Interviewer: The target is phospholipid N-methyltransferase from Actinomycetes: MPNDKALFLGQFLRSPAIVGAVAPSSRKLAQAVTTPLPESGDPVIVELGPGTGPFTAEIQRRLGGRGHHLAVEINAPMARVLAERYPRVDVVVGDACELPKMLADRGLGQADVIVSGLPWAAFPRALQLRLMSAVTGVLAAGGAFTTFAYVHALPMTTAKRFRRLLTTTFEEVVASRTVWGNLPPAFVYNARRARVRGAEGRAEA

The starting minibinder is: MVDEELIKKVYDFLKKNGIISEDGLDDFVELVIAEVSDGNTVIFDVFYRSGDEFRKAAVFVDKNKITRIVQ

Predicted structure:
């Protein structure tokens, strides 16, 4: 099989239709991925893999000082950059697979929205399953999980496998319209209502 | 403004500095634009593979010049 990463990068660098649009900032992607954030109340928002904060600013803008914004970043130097840029964000250096403990340590129960900047389609399946178990373990019943995907990756086996993980895990999985201003063009999965019945194996009977 | 030329410059910088290999397509996972402010400052979050590990870097660009990298 062709190397999926080689195909991705080659398309990114060589395809004017994918790359040649005037590239808005990741702000448009950030707006799409944060759509389910509640406009009122004090929600618990978890951000996975924020990096230097491509989605963090929009989360903070939508919260407007409300709620609790927990950002989980495994790379300590990038977490320091994030904390310096966004002092009101609760930045945790750590593995997102430990998310339940991180919330419990803060006296928080469940997440109302989980926004992920992690490259899920690139992860080995075992890591995808461990991370998704952590996500569904803390997501509130009415909550949403969002992440993004690249349009050019859709035909790839890894992207199809990740989409199947989402649809197997959640009753509702909605794909957004394409964000053509992103480089490369991207869209957002919005997932709700974890299939507790279909995923009961993680309940540790 | 972020365009194809700037993205290629960042990619070439990553190769030149040994962050990704000369055949670097297997090492590269994704590039995310973390910020564009005032039209002159851009931060790129870079996800890449190093051996069997997934790693991150941030590339800071000011006035079309790469000014900082965080790994």
């Amino acid at each position: 099989m062709p190397n999926d990463k080689a195909l991705f990068l080659g398309q990114f660098l060589r395809s004017p239709a994918i790359v040649g649009a005037v590239a808005p900032s990741s702000r448009k992607l950030a707006q799409a991925v944060t759509t389910p954030l509640p406009e009122s109340g004090d929600p618990v928002i978890v951000e996975l893999g924020p990096g230097t904060g491509p989605f963090t600013a929009e989360i903070q803008r939508r919260l407007g000082g409300r709620g609790h914004h927990l950002a989980v970043e495994i790379n300590a130097p990038m977490a320091r950059v994030l904390a310096e840029r966004y002092p009101r964000v609760d930045v945790v250096v750590g593995d997102a697979c430990e998310l339940p403990k991180m919330l419990a340590d803060r006296g928080l129960g469940q997440a109302d929205v989980i926004v992920s900047g992690l490259p899920w389609a690139a992860f080995p399946r075992a890591l995808q399953l461990r991370l998704m178990s952590a996500v569904t373990g803390v997501l509130a019943a009415g909550g949403a999980f969002t992440t993004f995907a690249y349009v050019h990756a859709l035909p790839m086996t890894t992207a199809k496998r990740f989409r199947r993980l989402l649809t197997t895990t959640f009753e509702e999985v909605v794909a957004s319209r394409t964000v053509w201003g992103n480089l490369p063009p991207a869209f957002v999965y919005n997932a709700r209502r974890a299939r507790v019945r279909g995923a009961e194996g993680r309940a540790e009977a | 403004m972020v365009d194809e030329e700037l993205i290629k410059k960042v990619y070439d910088f990553l190769k030149k500095n040994g962050i990704i290999s000369e055949d670097g397509l297997d090492d590269f996972v994704e590039l995310v634009i973390a910020e564009v402010s005032d039209g002159n400052t851009v931060i790129f979050d870079v996800f890449y593979r190093s051996g069997d590990e997934f790693r991150k870097a941030a590339v800071f660009v000011d006035k079309n010049k790469i000014t900082r990298i965080v790994q």

Designer: All structures and binding effects here are computed predictions, not experimental measurements.

Interviewer: The first trial changes binder leucine 25 to methionine, aspartate 26 to leucine and glutamate 35 to lysine. The first two, in a loop, only graze the target, while Glu35 forms a salt bridge with target Arg85. True or false: this would favor binding.

Designer: False; it is predicted to disfavor binding strongly. No reliable pose emerges. Lysine may repel target Arg85, but the three effects can't be separated.

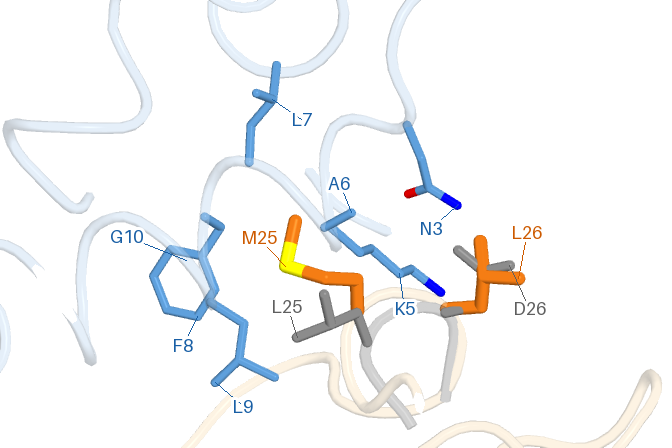
Leucine 25 to methionine and aspartate 26 to leucine, overlaid on the earlier pose near target Asn3 and Leu9, with old side chains gray, new ones orange and target residues blue. In every panel, a dashed line is a polar contact in that particular model; the discussion ignores those that don't recur across predictions.

Interviewer: On the binder's second strand, Asp45 hydrogen-bonds to the backbone and side chain of target Thr52. Is binding preserved with aspartate 45 to threonine?

Designer: No, predicted binding is greatly reduced, with no dependable pose. Threonine branches close to the backbone and probably can't reproduce those bonds.

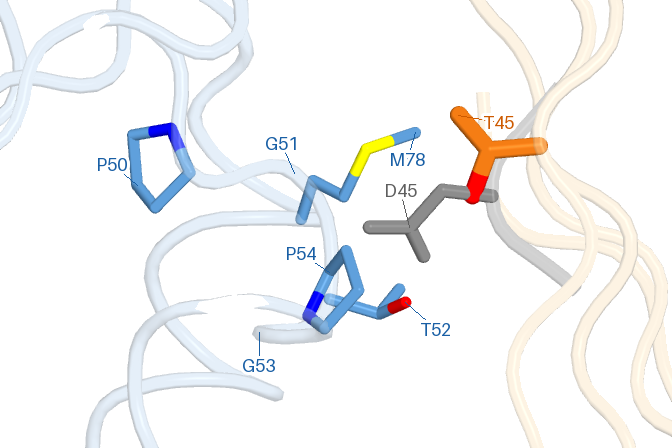
Aspartate 45 to threonine, beside target Thr52 and Pro54.

Interviewer: Binder Ile33, on the first strand, makes a backbone hydrogen bond to target Ser26. Rate isoleucine 33 to valine: helps, hurts or neutral?

Designer: It helps in the prediction, and is carried forward. Val33 keeps that bond, pairs backbone to backbone with target Ser26 and rests against Ser25. Binder Val2 also gains a backbone bond with target Ala23. The smaller side chain may let the strand settle closer.

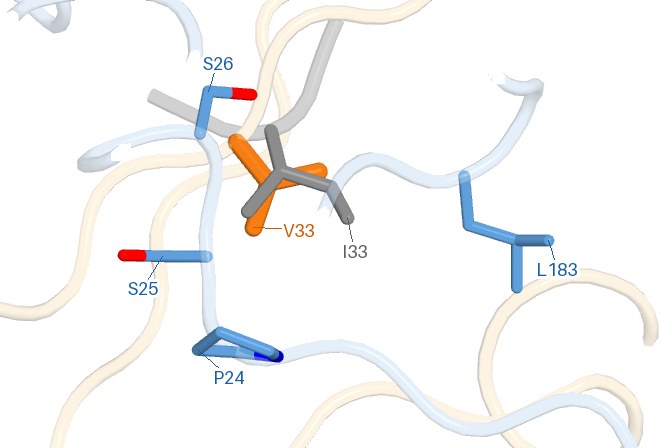
Isoleucine 33 to valine, near target Ser25 and Ser26.

Interviewer: Binder Asp45 now touches target Gly51, Pro54 and Met78 as well as Thr52. How should aspartate 45 to asparagine rank against the best design so far?

Designer: Below it, as modelled. Asn45 keeps the hydrogen bonds to target Thr52, but loses the surrounding packing, and the binder shifts. Those bonds alone apparently don't secure the pose.

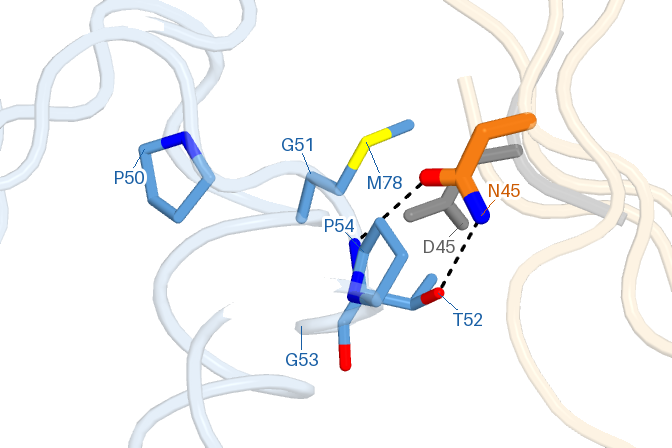
Aspartate 45 to asparagine, with target Gly51, Thr52 and Met78.

Interviewer: Binder Leu25 lies against target Gly10 and Arg14. How would you rate leucine 25 to tryptophan?

Designer: Very harmful to predicted binding, most likely. Trp25 only brushes target Lys5 and Leu9, and the binder moves, losing its bond to target Ala23. The ring is probably too bulky here.

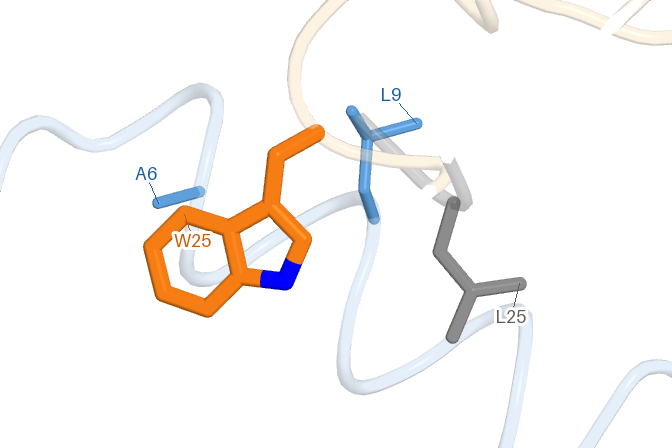
Leucine 25 to tryptophan near target Ala6 and Leu9, with the old binder overlaid on the new pose.

Interviewer: Binder Asp26 now forms a salt bridge with target Lys5. After aspartate 26 to leucine, does the binder attach better?

Designer: No, it is predicted to attach far less well. Leu26 finds no lasting contact, the pose changes and neighboring Leu25 loses its packing. The negative charge plausibly helps anchor this loop beside the target's basic residues.

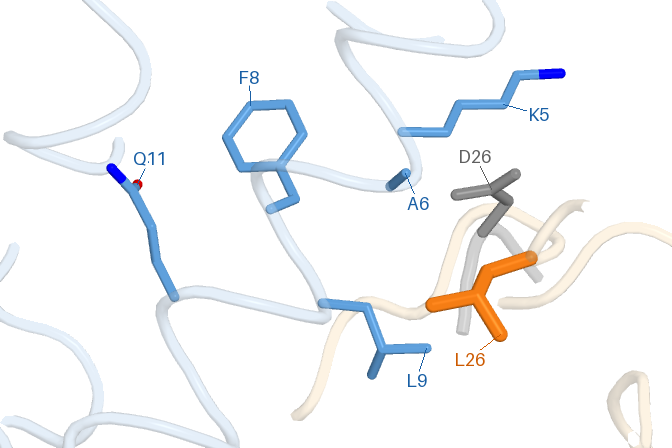
Aspartate 26 to leucine, near target Lys5 and Leu9.

Interviewer: In the binder's helix, Ile7 touches target Leu13 and Leu183. True or false: isoleucine 7 to tryptophan would favor binding.

Designer: False; computed binding is far worse. Trp7 meets target Val19 instead, and the displaced binder loses backbone bonds to target Gly10 and Ala23. The space by the two leucines seems to suit a smaller hydrophobic group.

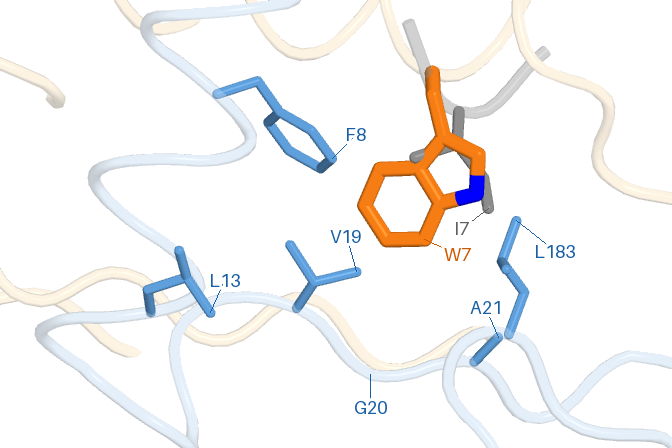
Isoleucine 7 to tryptophan, among target Leu13, Val19 and Leu183.

Interviewer: Binder Phe47, on the second strand, sits against target Pro119 and Phe123. Is binding preserved with phenylalanine 47 to tryptophan?

Designer: Preserved and improved, by prediction, so Trp47 stays. It keeps both contacts and reaches target Leu118. The broader ring probably covers more of this hydrophobic patch.

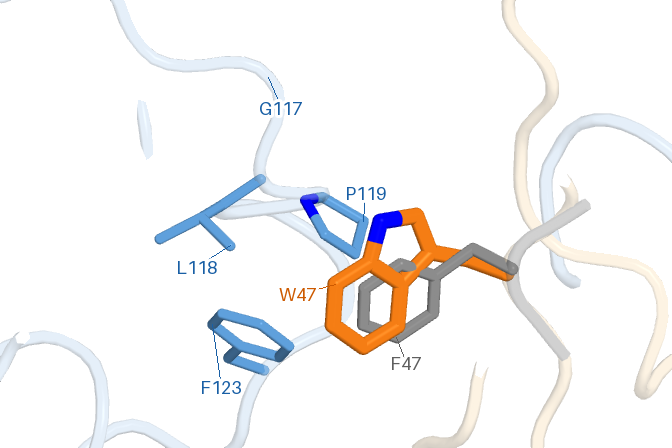
Phenylalanine 47 to tryptophan, with target Leu118, Pro119 and Phe123.

Interviewer: Next come glutamate 30 to glutamine, leucine 31 to phenylalanine and aspartate 45 to asparagine. Binder Glu30 touches target Pro119, Phe148 and Tyr150; binder Leu31 meets target Leu9 and Tyr150; binder Asp45 bonds to target Thr52. Does the combination help, hurt or do neither?

Designer: It helps predicted binding, and all three are kept. Gln30 adds a hydrogen bond to the backbone of target Gly117, Phe31 reaches target Pro184, and Asn45 retains its bonds while touching target Met78. Asparagine alone was unfavorable earlier, so it may be a cost the others offset, or may fit better in this setting. No single replacement can take the credit.

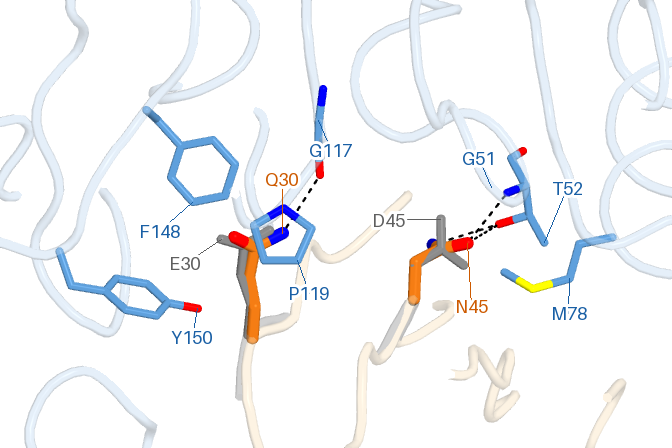
Aspartate 45 to asparagine and glutamate 30 to glutamine, with target Thr52, Gly117 and Tyr150.

Interviewer: Binder Met1 lies along target Val22 to Pro24, Ile7 meets the two target leucines, and Phe28 touches target Leu9 and Leu13. Where does a variant with methionine 1 to phenylalanine, isoleucine 7 to tryptophan and phenylalanine 28 to methionine rank?

Designer: Below the best design so far in predicted binding. Phe1 keeps the same partners, but Trp7 loses target Leu183, and Met28 loses target Leu13 and the backbone bond with Leu9. Either position could account for the drop.

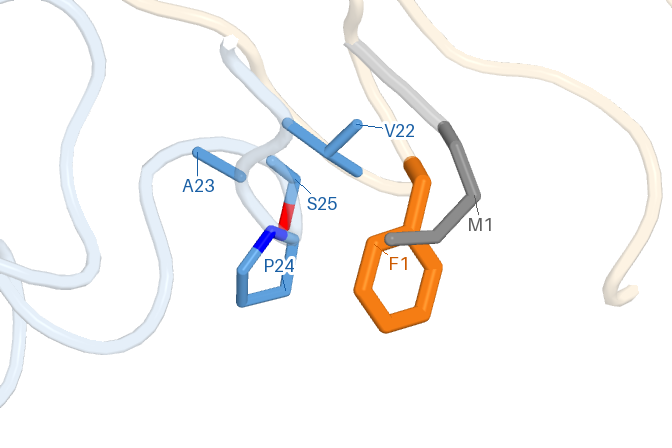
Methionine 1 to phenylalanine, along target Val22, Ala23 and Pro24.

Interviewer: Rate phenylalanine 28 to threonine, valine 32 to serine and alanine 34 to tryptophan together. Binder Phe28 touches target Leu9 and Leu13, Val32 covers target Pro54, Phe55 and Phe148, and Ala34 meets target Pro54.

Designer: Most likely very harmful, the prediction says. Thr28 loses target Leu13 and Ser32 scarcely reaches target Pro54, although Trp34 adds target Gly53. Lost hydrophobic packing is a plausible cause, perhaps along with crowding.

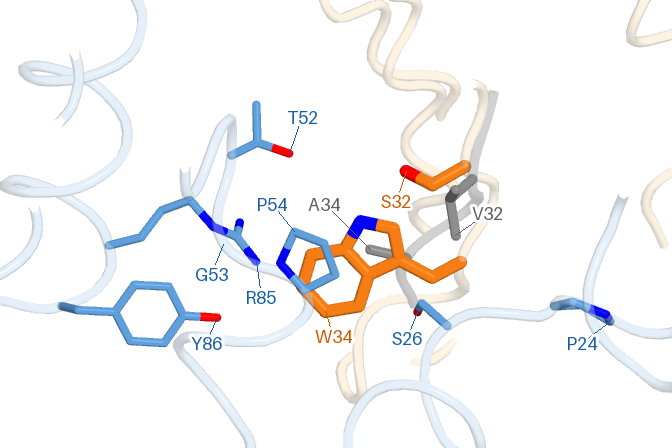
Alanine 34 to tryptophan and valine 32 to serine near target Gly53 and Pro54, with the old binder overlaid on the new pose.

Interviewer: Binder Asp3 only skims target Ala21, Val22 and Leu183. Does aspartate 3 to leucine make the binder attach better?

Designer: No, it is expected to attach less well. Leu3 packs against target Pro24 and Leu183, but binder Val2 loses its backbone bond with target Ala23. The added packing may pull the binder's N-terminus out of line.

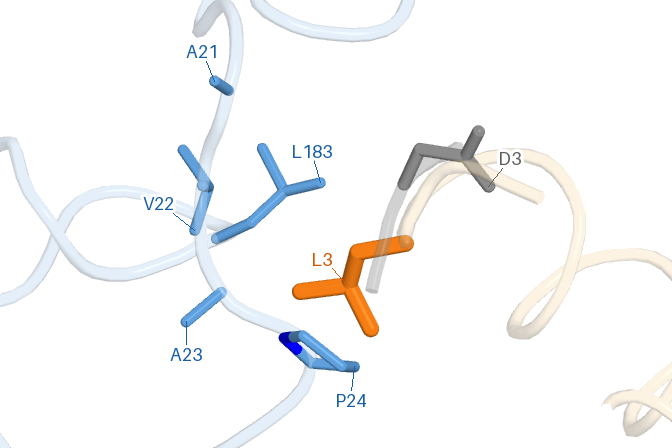
Aspartate 3 to leucine, near target Pro24 and Leu183.

Interviewer: At the binder's other end, Gln71 hydrogen-bonds through its backbone to target Asn75. True or false: glutamine 71 to arginine would favor binding.

Designer: False; predicted binding is about the same, so glutamine stays. Arg71 only grazes target Asn75 and Pro77, suggesting this terminal contact matters little.

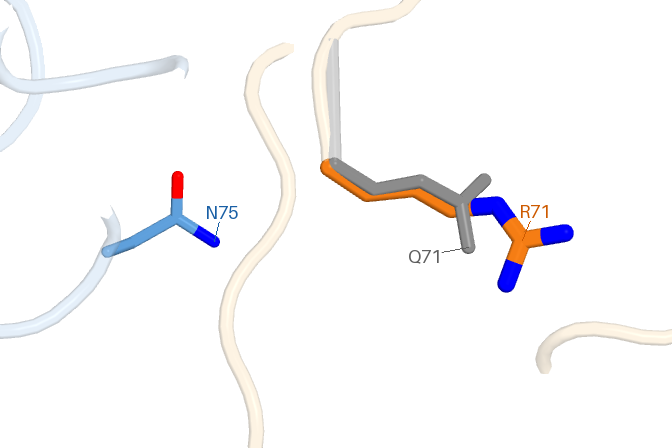
Glutamine 71 to arginine, beside target Asn75.

Interviewer: Binder Phe28 touches target Leu9 and Leu13, Asn45 bonds to target Thr52, and Ala58, on the third strand, meets target Met78. Is binding preserved with phenylalanine 28 to tyrosine, asparagine 45 to tyrosine and alanine 58 to glutamine?

Designer: No, it falls sharply in the prediction, leaving no trustworthy pose. Tyr45 may be too large to sit against the target's Thr52 loop, though this trial doesn't isolate it.

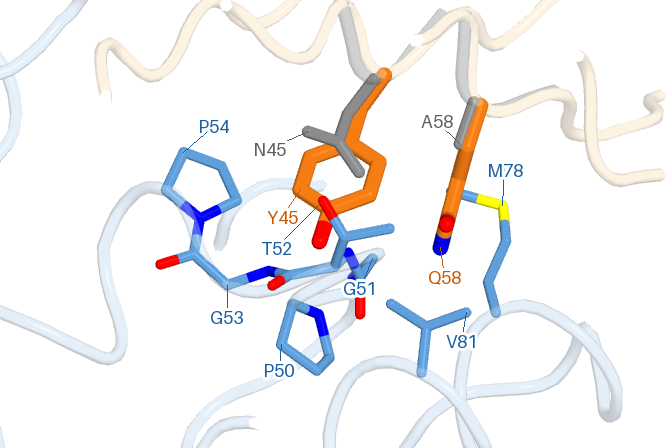
Asparagine 45 to tyrosine and alanine 58 to glutamine, overlaid on the earlier pose near target Thr52 and Met78.

Interviewer: Now take aspartate 3 to alanine, phenylalanine 60 to aspartate and glutamine 71 to valine. Binder Asp3 and Phe60 hardly reach the target, and Gln71 bonds to target Asn75. Helps, hurts or neutral?

Designer: It hurts predicted binding badly, and the binder can't be placed with confidence. The old contacts don't explain that. Possibly a charge at position 60 disturbs the binder's own fold.

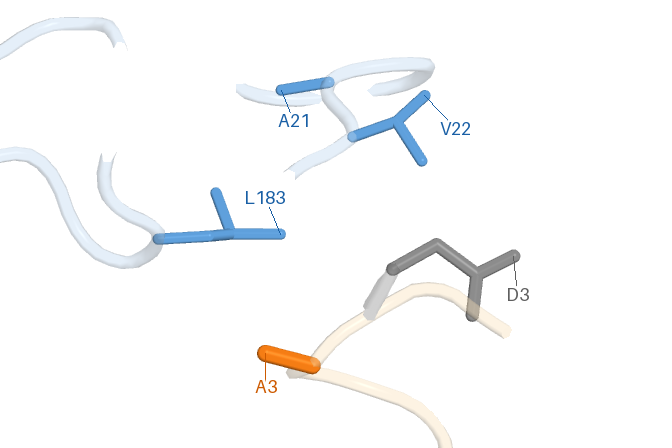
Aspartate 3 to alanine, overlaid on the earlier pose near target Ala21, Val22 and Leu183.

Interviewer: Binder Ile7 still rests on target Leu13 and Leu183. How does isoleucine 7 to aspartate rank?

Designer: Far below the best design so far, as computed. Asp7 holds no stable contact, the pose moves, and binder Leu25 loses target Gly10 and Arg14. A charged group probably suits these leucines poorly.

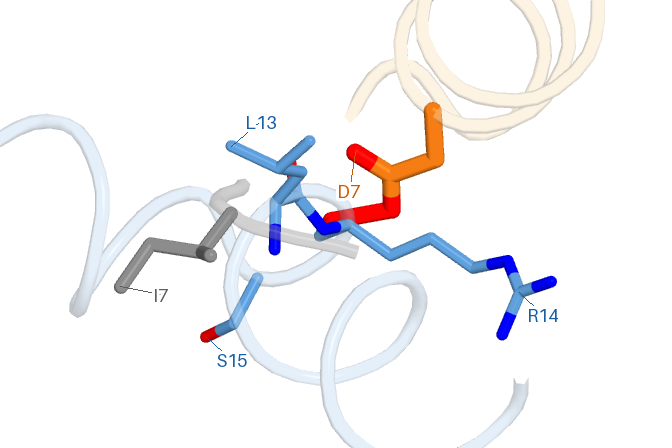
Isoleucine 7 to aspartate near target Leu13 and Arg14, with the old binder overlaid on the new pose.

Interviewer: Which design is best overall?

Designer: The one carrying Gln30, Phe31, Val33, Asn45 and Trp47. It ranks far above the start in predicted binding, with a confidently modelled interface.

Its sequence is: MVDEELIKKVYDFLKKNGIISEDGLDDFVQFVVAEVSDGNTVIFNVWYRSGDEFRKAAVFVDKNKITRIVQ

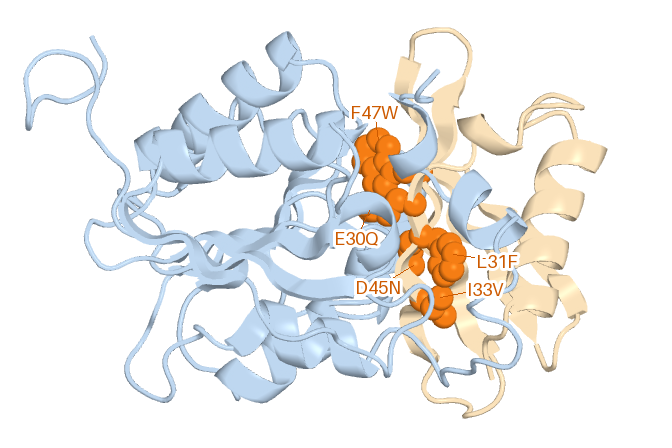
The whole final complex, with the target pale blue, the binder pale orange and side chains that differ from the start as orange spheres.

Interviewer: What does this target want from a binder?

Designer: The predictions favor hydrophobic side chains sized to each site: tryptophan at binder position 47 against target Leu118, Pro119 and Phe123, but compact valine at 33 beside target Ser25 and Ser26. Isoleucine at 7 and leucine at 25 suit the target helix around Leu13. The best design also has phenylalanines at 28 and 31 on target Leu9 and valine at 32 on target Pro54, though these positions vary only in combinations.

For polar contacts, they favor aspartate at binder position 26 near target Lys5 and Arg14, and aspartate or, depending on the setting, asparagine at 45 for target Thr52. Glutamine at 30 bonds to target Gly117 within a favorable combination. The backbone bond between binder Val2 and target Ala23 also looks worth keeping, since many poorer variants lose it.

They disfavor tryptophan at binder positions 7 and 25, aspartate at 7, leucine at 3 and 26, and threonine at 45.